# Antibody variants against a DUF3224 domain-containing protein

The target, a bacterial DUF3224 domain-containing protein: MNLKVITMGDKIADFELKHRGSSFSEGENGKLIEVSDWETEGDNEVYGAVYGSLTVVHDINDPDAKTGEIRWAGEGFSPDGTKTIGFQSGTWKMSGNHEWELSMKGRDSKEGDVYTESKIALNTLTWTGTVYKG

The starting Fv, numbered sequentially along each chain: VH: QVQLVQSGAEVKKPGASVKVSCKGSGYLFSFFAFHWVRQAPGQRLEWIGEIDPSFREAKYNQKFKGRVTLTVDISASTAYMELSSLRSEDTAVYYCAREFFFRGVDALSIWGQGTLVTVSS VL: DVVMTQSPLSLPVTPGEPASISCRSSQSLLSRFGKNALNWYLQKPGQSPQLLIYGASNLYSGVPDRFSGSGSGTDFTLKISRVEAEDVGVYYCMQSLQDPFTFGQGTKVEIK

The predicted pose of the binder on its target:
């Protein structure tokens, strides 16, 4: 019997998420906390229907920042009937006109350690990327 | 601006324990890992371990496993390092540092001011 | 553990002149995504370390562009194009590919 082994760095899944809304709250010392909500536009082949939030902290004293910190928290309802819960943290950088490159790492309950390279495009409000085994 | 502020210097006798605190501000505390690094006089920097506040999970340099405990108090935005069974060779400046991650690379971008721990009889 | 070796360990410099520091690792730091997990820090006298370069060649935010990094795999170089008086201190390379993170011995840069 040949077992398929997913090793560190192997691609787990490509993904596409659509923006569904944002909420805002006031943090300390001029911080604005934005929580944007994202979900799959169809089932992801590995994670199924995905729902989650991306937290970004903005600063009134640096409103034109080109880089910042991000957090993902989400869940997936996989085609095989499992539920996944996951968290990732990392950095965004402006990569072009109304485009942001994101790089995150964390953990989910299905795959363990993971990391994600992705992009958000304002003109489509779409978040696309790839999850790798961490 | 992101800051890490550590507790003050400590003088301890061999066999005692020390607990160093590191308070973070200016960022979302619970979602970034903390690293601890020490520097003995005239020596290179030495990684002690890391703790992920989201998972309450710590990883340790095996050199220190069994003597070091990393914890967090999310409500106080504070990370702690406790080192037990102190010896004179544990005399060092202890730093906390916050993780930075981009394009698949980990680095330690924000550092506390350091805490001198002196172990002497 | 991955052993990190720097050279030179002491580097007296004249302001305005270039400087170069080498770092070698006991194994490749190139990840399977083509990224080198090699970082450079400066510890100025009496201060905490500060990040200069991450991923071998990426300049950290706020770091002057007279600093640059290069190299891949096991051999890495930090360059300062024109040394300034404020650049004195000890420079460390660090690998973050695998636990435990490990540092080089340091290179003390000082004005001659």
């Amino acid at each position: 019997m040949n077992l398929k082994v997913i090793t560190m760095g192997d691609k787990i899944a490509d993904f596409e998420l659509k923006h569904r809304g944002s909420s805002f709250s006031e943090g300390e010392n001029g911080k604005l906390i934005e929580v944007s909500d994202w979900e799959t536009e169809g089932d992801n082949e590995v994670y199924g229907a995905v729902y989650g939030s991306l937290t970004v902290v903005h600063d009134i004293n640096d409103p034109d920042a080109k880089t910042g910190e991000i957090r993902w928290a989400g869940e997936g309802f996989s085609p095989d009937g499992t539920k996944t819960i996951g968290f990732q943290s990392g950095t965004w950088k402006m990569s072009g006109n109304h485009e942001w490159e994101l790089s995150m790492k964390g953990r989910d309950s299905k795959e363990g350690d993971v990391y994600t390279e992705s992009k958000i495009a304002l003109n489509t409000l779409t978040w696309t990327g790839t999850v790798y085994k961490g | 601006q992101v800051q890490l502020v550590q507790s003050g210097a400590e003088v301890k006798k061999p066999g005692a324990s020390v607990k160093v605190s590191c308070k973070g501000s200016g960022y979302l505390f619970s979602f970034f890992a903390f690293h601890w690094v020490r520097q003995a006089p005239g020596q290179r920097l030495e990684w002690i371990g890391e703790i992920d506040p989201s998972f309450r999970e710590a990883k340790y340099n095996q050199k220190f496993k069994g003597r070091v405990t990393l914890t967090v108090d999310i409500s106080a935005s504070t990370a702690y390092m406790e080192l037990s069974s102190l010896r004179s060779e544990d005399t060092a400046v202890y730093y906390c540092a916050r993780e930075f991650f981009f394009r698949g690379v980990d680095a330690l971008s924000i550092w506390g001011q350091g805490t001198l721990v002196t172990v002497s009889s | 553990d991955v052993v990190m070796t720097q050279s030179p360990l002491s580097l007296p410099v004249t302001p305005g002149e270039p400087a170069s520091i080498s770092c070698r690792s006991s194994q490749s730091l190139l990840s399977r995504f083509g990224k080198n997990a090699l970082n450079w820090y400066l510890q100025k006298p009496g201060q905490s370390p500060q990040l200069l370069i991450y991923g071998a060649s990426n300049l950290y935010s706020g770091v002057p562009d007279r600093f640059s990094g290069s190299g891949s795999g096991t051999d890495f170089t930090l360059k300062i194009s024109r040394v300034e008086a404020e650049d004195v201190g000890v420079y460390y390379c660090m690998q973050s590919l695998q636990d435990p993170f490990t540092f080089g011995q340091g290179t003390k840069v000082e004005i001659k």

Nothing was assayed; all structures and effects on binding were predicted by a model.

## Design 1: heavy F31D and F102L

The heavy chain changed from F to D at position 31, against target R71, and F to L at position 102, against target T91, K93, E101 and S103. The calculation disfavored the pair, leaving the start as the incumbent. Aspartate formed a salt bridge with R71, but leucine lost E101 and S103, which may have outweighed it.

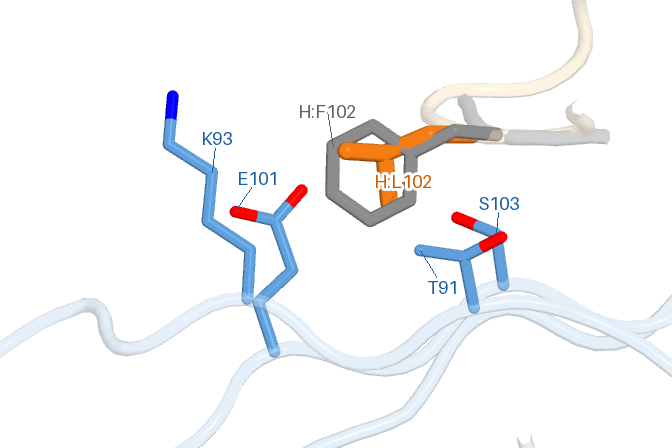
Heavy F102L beside target T91, K93, E101 and S103, with the old side chain gray, the new orange and the target blue. Here and below, any dashes link polar atoms that lie close in one sampled model; the text goes by what most predictions agree on, which may be fewer bonds.

## Design 2: heavy F31Q and E99Q

Heavy F to Q at position 31, against target R71, accompanied heavy E to Q at position 99, the salt-bridge partner of target K105. The calculation had no real preference, and the incumbent stayed. Heavy Q31 kept the R71 contact, while heavy Q99 only grazed K105. That bridge may have been dispensable because heavy D106 also paired with the lysine.

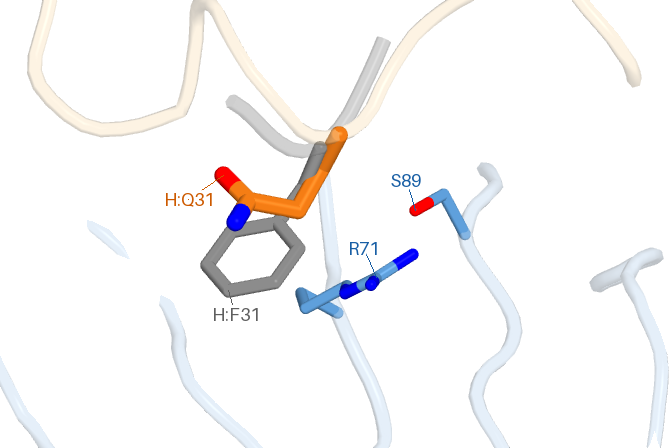
Heavy F31Q with target R71 and S89.

## Design 3: heavy F101W, light R32T

Heavy F to W at position 101 enlarged a ring lying on target S103, M104, K105 and Y115; light R to T at position 32 shortened a residue touching target M8 and G9. This design was disfavored. Tryptophan lost S103 and threonine made little contact, so either could have been responsible.

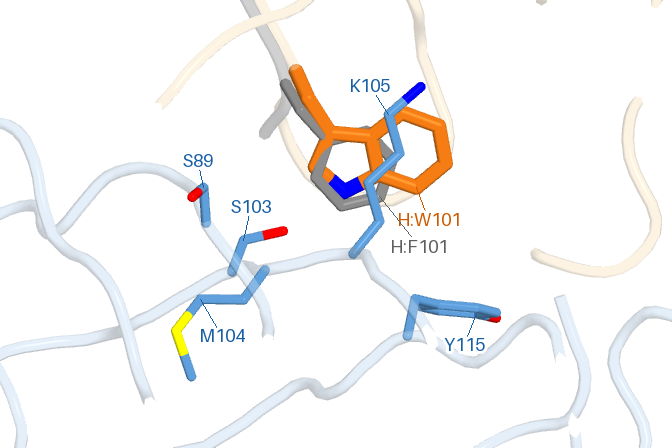
Heavy F101W with target S103, M104, K105 and Y115.

## Design 4: heavy E57W and F100H

The heavy mutations were E to W at position 57, which had paired with target R107, and F to H at position 100, which had rested on target T91. The calculation strongly disfavored them. Tryptophan touched R107 without balancing its charge, histidine hydrogen-bonded to target E69 instead of covering T91, and heavy F102 lost most of its packing. All were plausible costs.

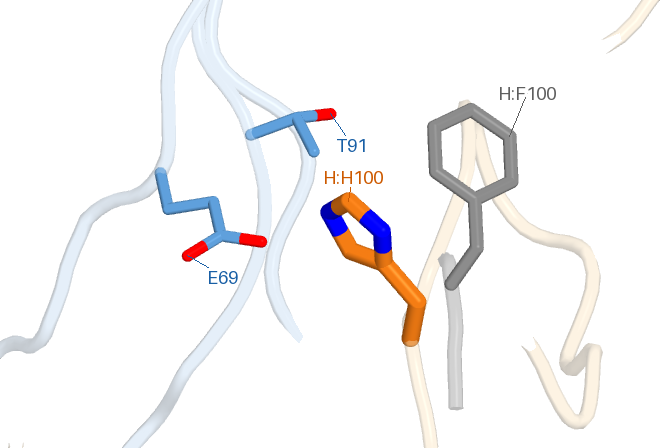
Heavy F100H with target E69 and T91.

## Design 5: heavy V105L, light F33K

Heavy V to L at position 105, which lacked a stable contact, came with light F to K at position 33, which lay against target G9, Y115 and Y132. The pair was favored and became the incumbent. Leucine stayed off the target, lysine touched target M8, and heavy Y27 gained target I33 and T55. These contacts did not clearly explain the gain.

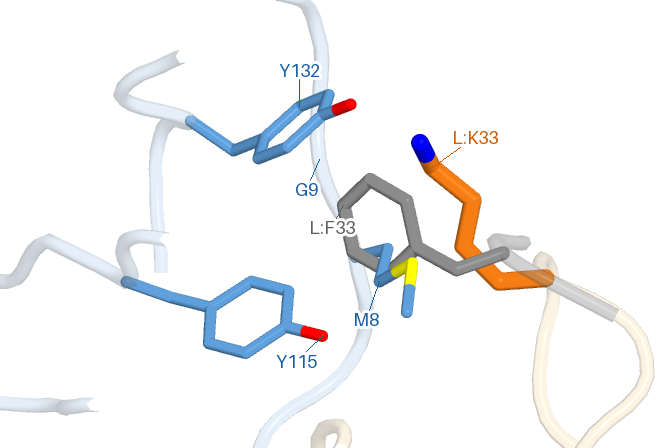
Light F33K with target M8, G9, Y115 and Y132.

## Design 6: heavy R103A

Heavy R to A at position 103 replaced the salt-bridge partner of target E101. The calculation disfavored it. The backbone hydrogen bond to target S103 survived, suggesting that the charge pair mattered in this background.

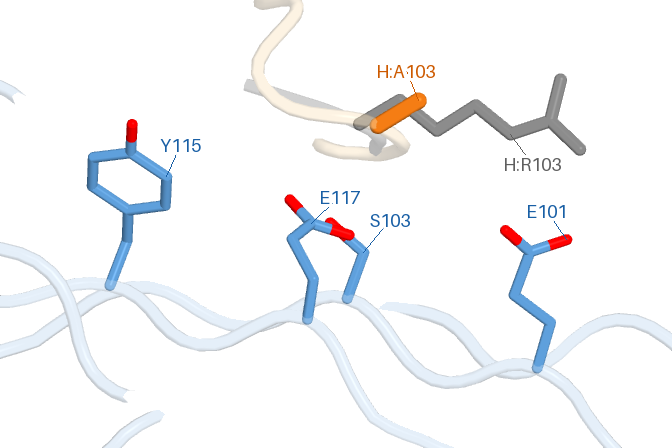
Heavy R103A with target E101, S103, Y115 and E117.

## Design 7: heavy F101N and F102R

Heavy F to N at position 101 and F to R at position 102 replaced rings covering the target strands around T91 and S103. The result was strongly disfavored. Neither new residue could be placed reliably; polar side chains probably substituted poorly for broad aromatic packing.

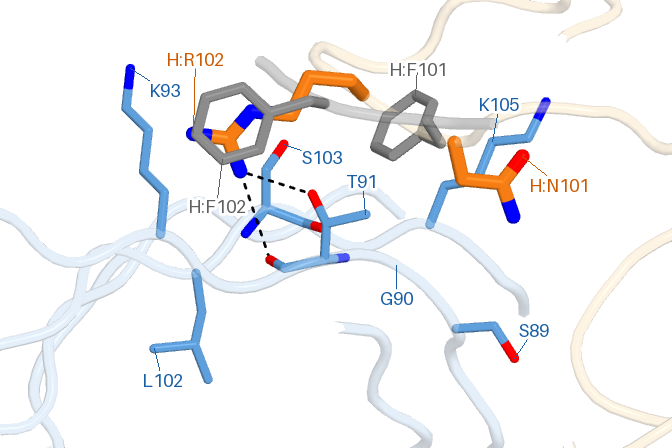
Heavy F101N and F102R with target T91, K93, S103 and K105.

## Design 8: heavy L28F and E57F, light D99K

Heavy L to F at position 28, against target V57 and E69, joined heavy E to F at position 57, opposite target R107, and light D to K at position 99, which skimmed the target's N-terminus. The calculation heavily disfavored the trio. The antibody shifted, and of the new residues only heavy F28 held contacts, with target I33 and V57. Losing the R107 bridge may have contributed.

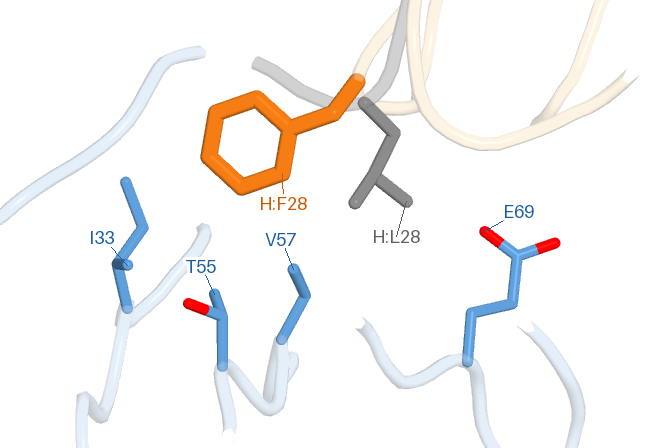
Heavy L28F with target I33, T55, V57 and E69.

## Design 9: heavy F31L and K59T

The heavy chain took F to L at position 31, against target R71, and K to T at position 59, which brushed target K4. This was strongly disfavored. Leucine preserved the R71 packing and the backbone bond to target S89, and threonine lost only a marginal contact, leaving the large penalty unexplained.

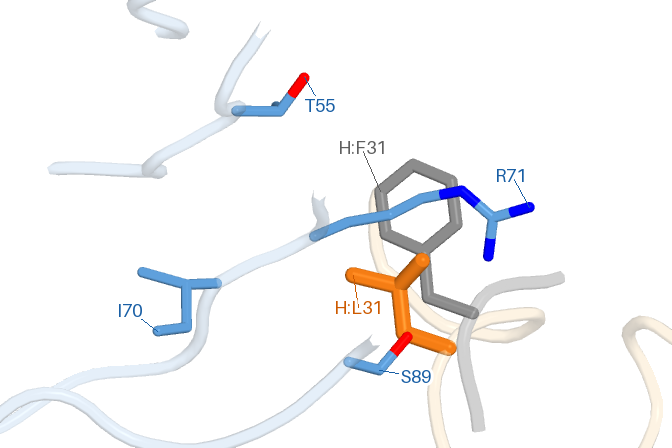
Heavy F31L with target T55, I70, R71 and S89.

## Design 10: heavy F32L

Heavy F to L at position 32 replaced a ring on target E69, S89 and G90. The calculation favored it, making it the incumbent. Leucine kept those contacts, while neighboring heavy F31 gained target E69 and I70. The smaller side chain perhaps let CDR-H1 settle closer.

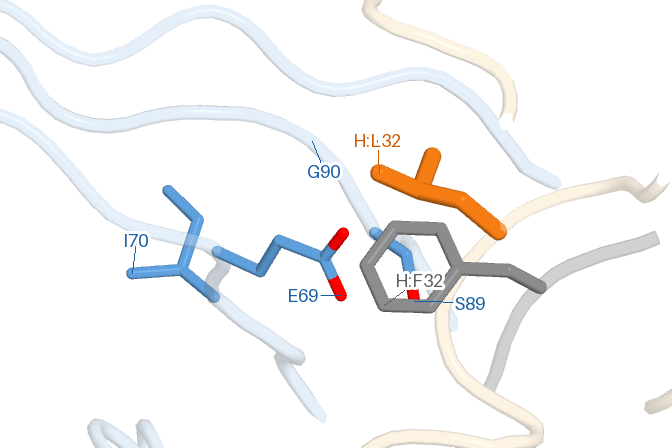
Heavy F32L with target E69, I70, S89 and G90.

## Design 11: heavy F55L, F101L and G104R

The heavy mutations were F to L at position 55, on target F87 and R107; F to L at position 101, which reached target Y115; and G to R at position 104, whose backbone bonded to that tyrosine. Together they were strongly disfavored. The leucines lost F87 and Y115 respectively, arginine lay against Y115 and target G134, and the pose moved. Heavy F102 also lost most contacts, suggesting wider disruption of CDR-H3.

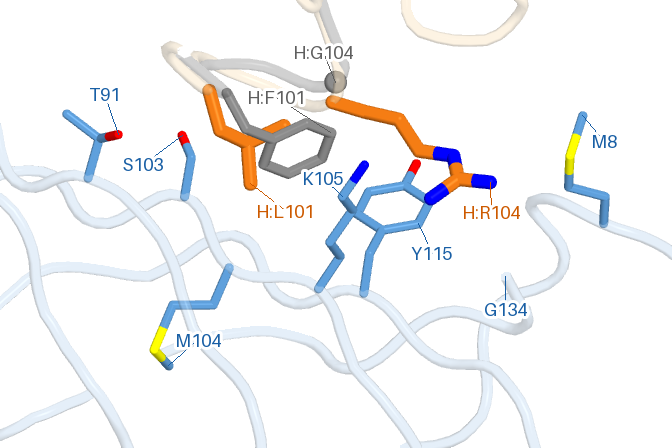
Heavy F101L and G104R with target S103, M104, K105, Y115 and G134.

## Design 12: light L97I

Light L to I at position 97 altered a residue just reaching target V5. The calculation was indifferent, and the incumbent remained. Isoleucine only brushed target K4 and V5, consistent with a peripheral site.

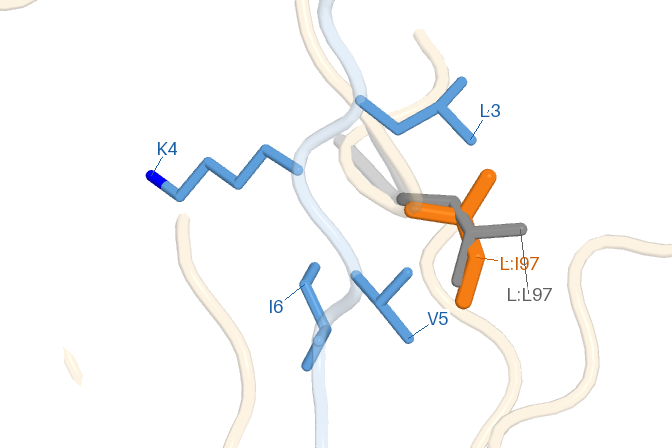
Light L97I with target L3, K4, V5 and I6.

## Design 13: heavy S30K and S54I, light K33G

Heavy S to K at position 30 and S to I at position 54 replaced serines grazing target R71, while light K to G at position 33 removed a side chain on target M8. The combination was disfavored. Isoleucine packed against R71, but the new lysine found no partner and glycine nearly lost M8, possibly outweighing that gain.

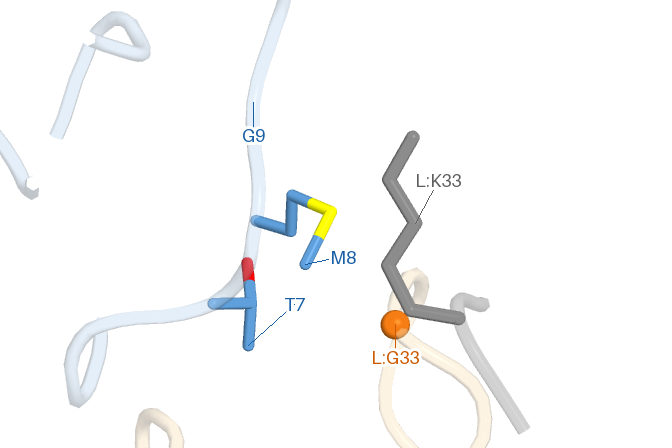
Light K33G with target T7, M8 and G9.

## Design 14: heavy F55D and F101W

Heavy F to D at position 55, on target F87 and R107, accompanied heavy F to W at position 101, on target S103 through K105 and Y115. The calculation disfavored this by a wide margin. Tryptophan kept its predecessor's contacts, but aspartate held none, and the heavy E57 and D106 salt bridges disappeared. Lost packing and lost charge pairing probably both counted.

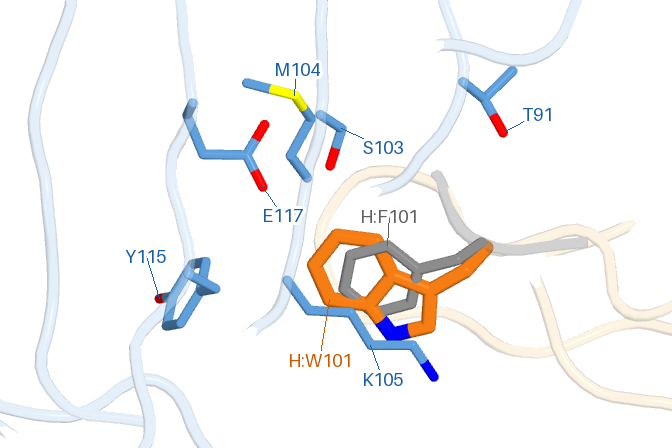
Heavy F101W with target T91, S103, M104, K105 and Y115.

## Design 15: heavy F102S

Heavy F to S at position 102 removed the ring spanning target T91, K93, E101 and S103. It was disfavored. Serine only hydrogen-bonded to T91, while heavy R103 lost E101 and approached the like-charged K93. The ring apparently both covered the strands and positioned its neighbor.

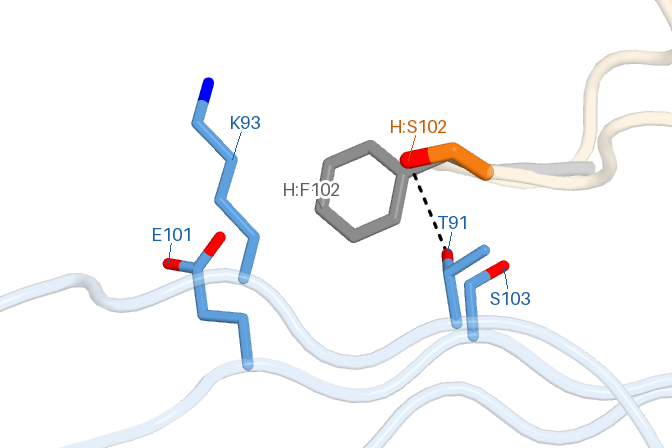
Heavy F102S with target T91, K93, E101 and S103.

## Design 16: heavy R103A and G104F, light K33F

Heavy R to A at position 103, opposite target E101, came with heavy G to F at position 104, backbone-bonded to target Y115, and light K to F at position 33, on target M8. The calculation favored the set, which became the incumbent. Alanine kept its backbone bond to target S103. Heavy F104 covered target Y115, E117 and Y132, and light F33 regained target G9 and both tyrosines. Since alanine alone had been disfavored, this aromatic cluster probably repaid the lost bridge, although neither ring's share was isolated.

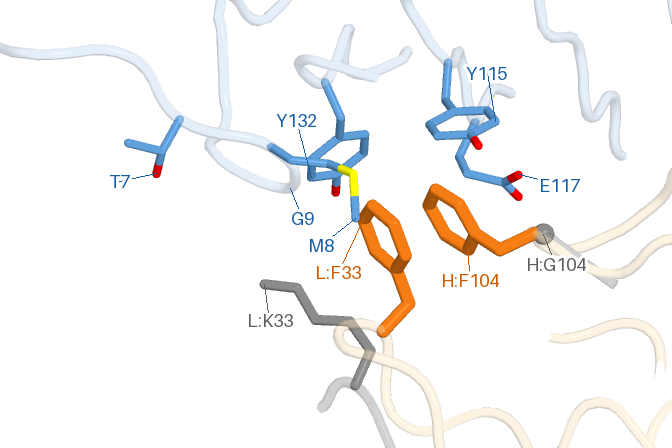
Heavy G104F and light K33F with target M8, G9, Y115, E117 and Y132.

## What the predictions favored

Design 16 was the best overall, strongly favored over the start: VH: QVQLVQSGAEVKKPGASVKVSCKGSGYLFSFLAFHWVRQAPGQRLEWIGEIDPSFREAKYNQKFKGRVTLTVDISASTAYMELSSLRSEDTAVYYCAREFFFAFLDALSIWGQGTLVTVSS VL: DVVMTQSPLSLPVTPGEPASISCRSSQSLLSRFGKNALNWYLQKPGQSPQLLIYGASNLYSGVPDRFSGSGSGTDFTLKISRVEAEDVGVYYCMQSLQDPFTFGQGTKVEIK

Its confidently modelled interface came with four net mutations, giving heavy L32, A103, F104 and L105; light position 33 had returned to phenylalanine.

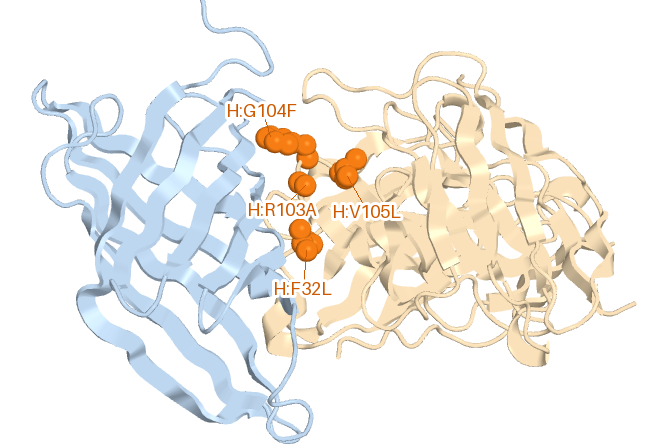
The final complex, with the target pale blue, the binder pale orange and side chains differing from the start as orange spheres.

The predictions favored phenylalanines across the target's strands: heavy F100, F101 and F102 around target T91 and S103, heavy F104 and light F33 at target Y115 and Y132, heavy F55 at target F87, and heavy F31 at target R71. Heavy position 32 did better with the smaller leucine.

Complementary charges accompanied this packing: heavy E57 with target R107, heavy R98 with target E69, and heavy E99 and D106 with target K105. The bridges from heavy positions 99 and 103 could be given up in some combinations.

The calculation argued against shrinking heavy F102 and, on evidence from combined mutations only, against replacing heavy F55 or F101 or exchanging heavy E57 for an aromatic residue.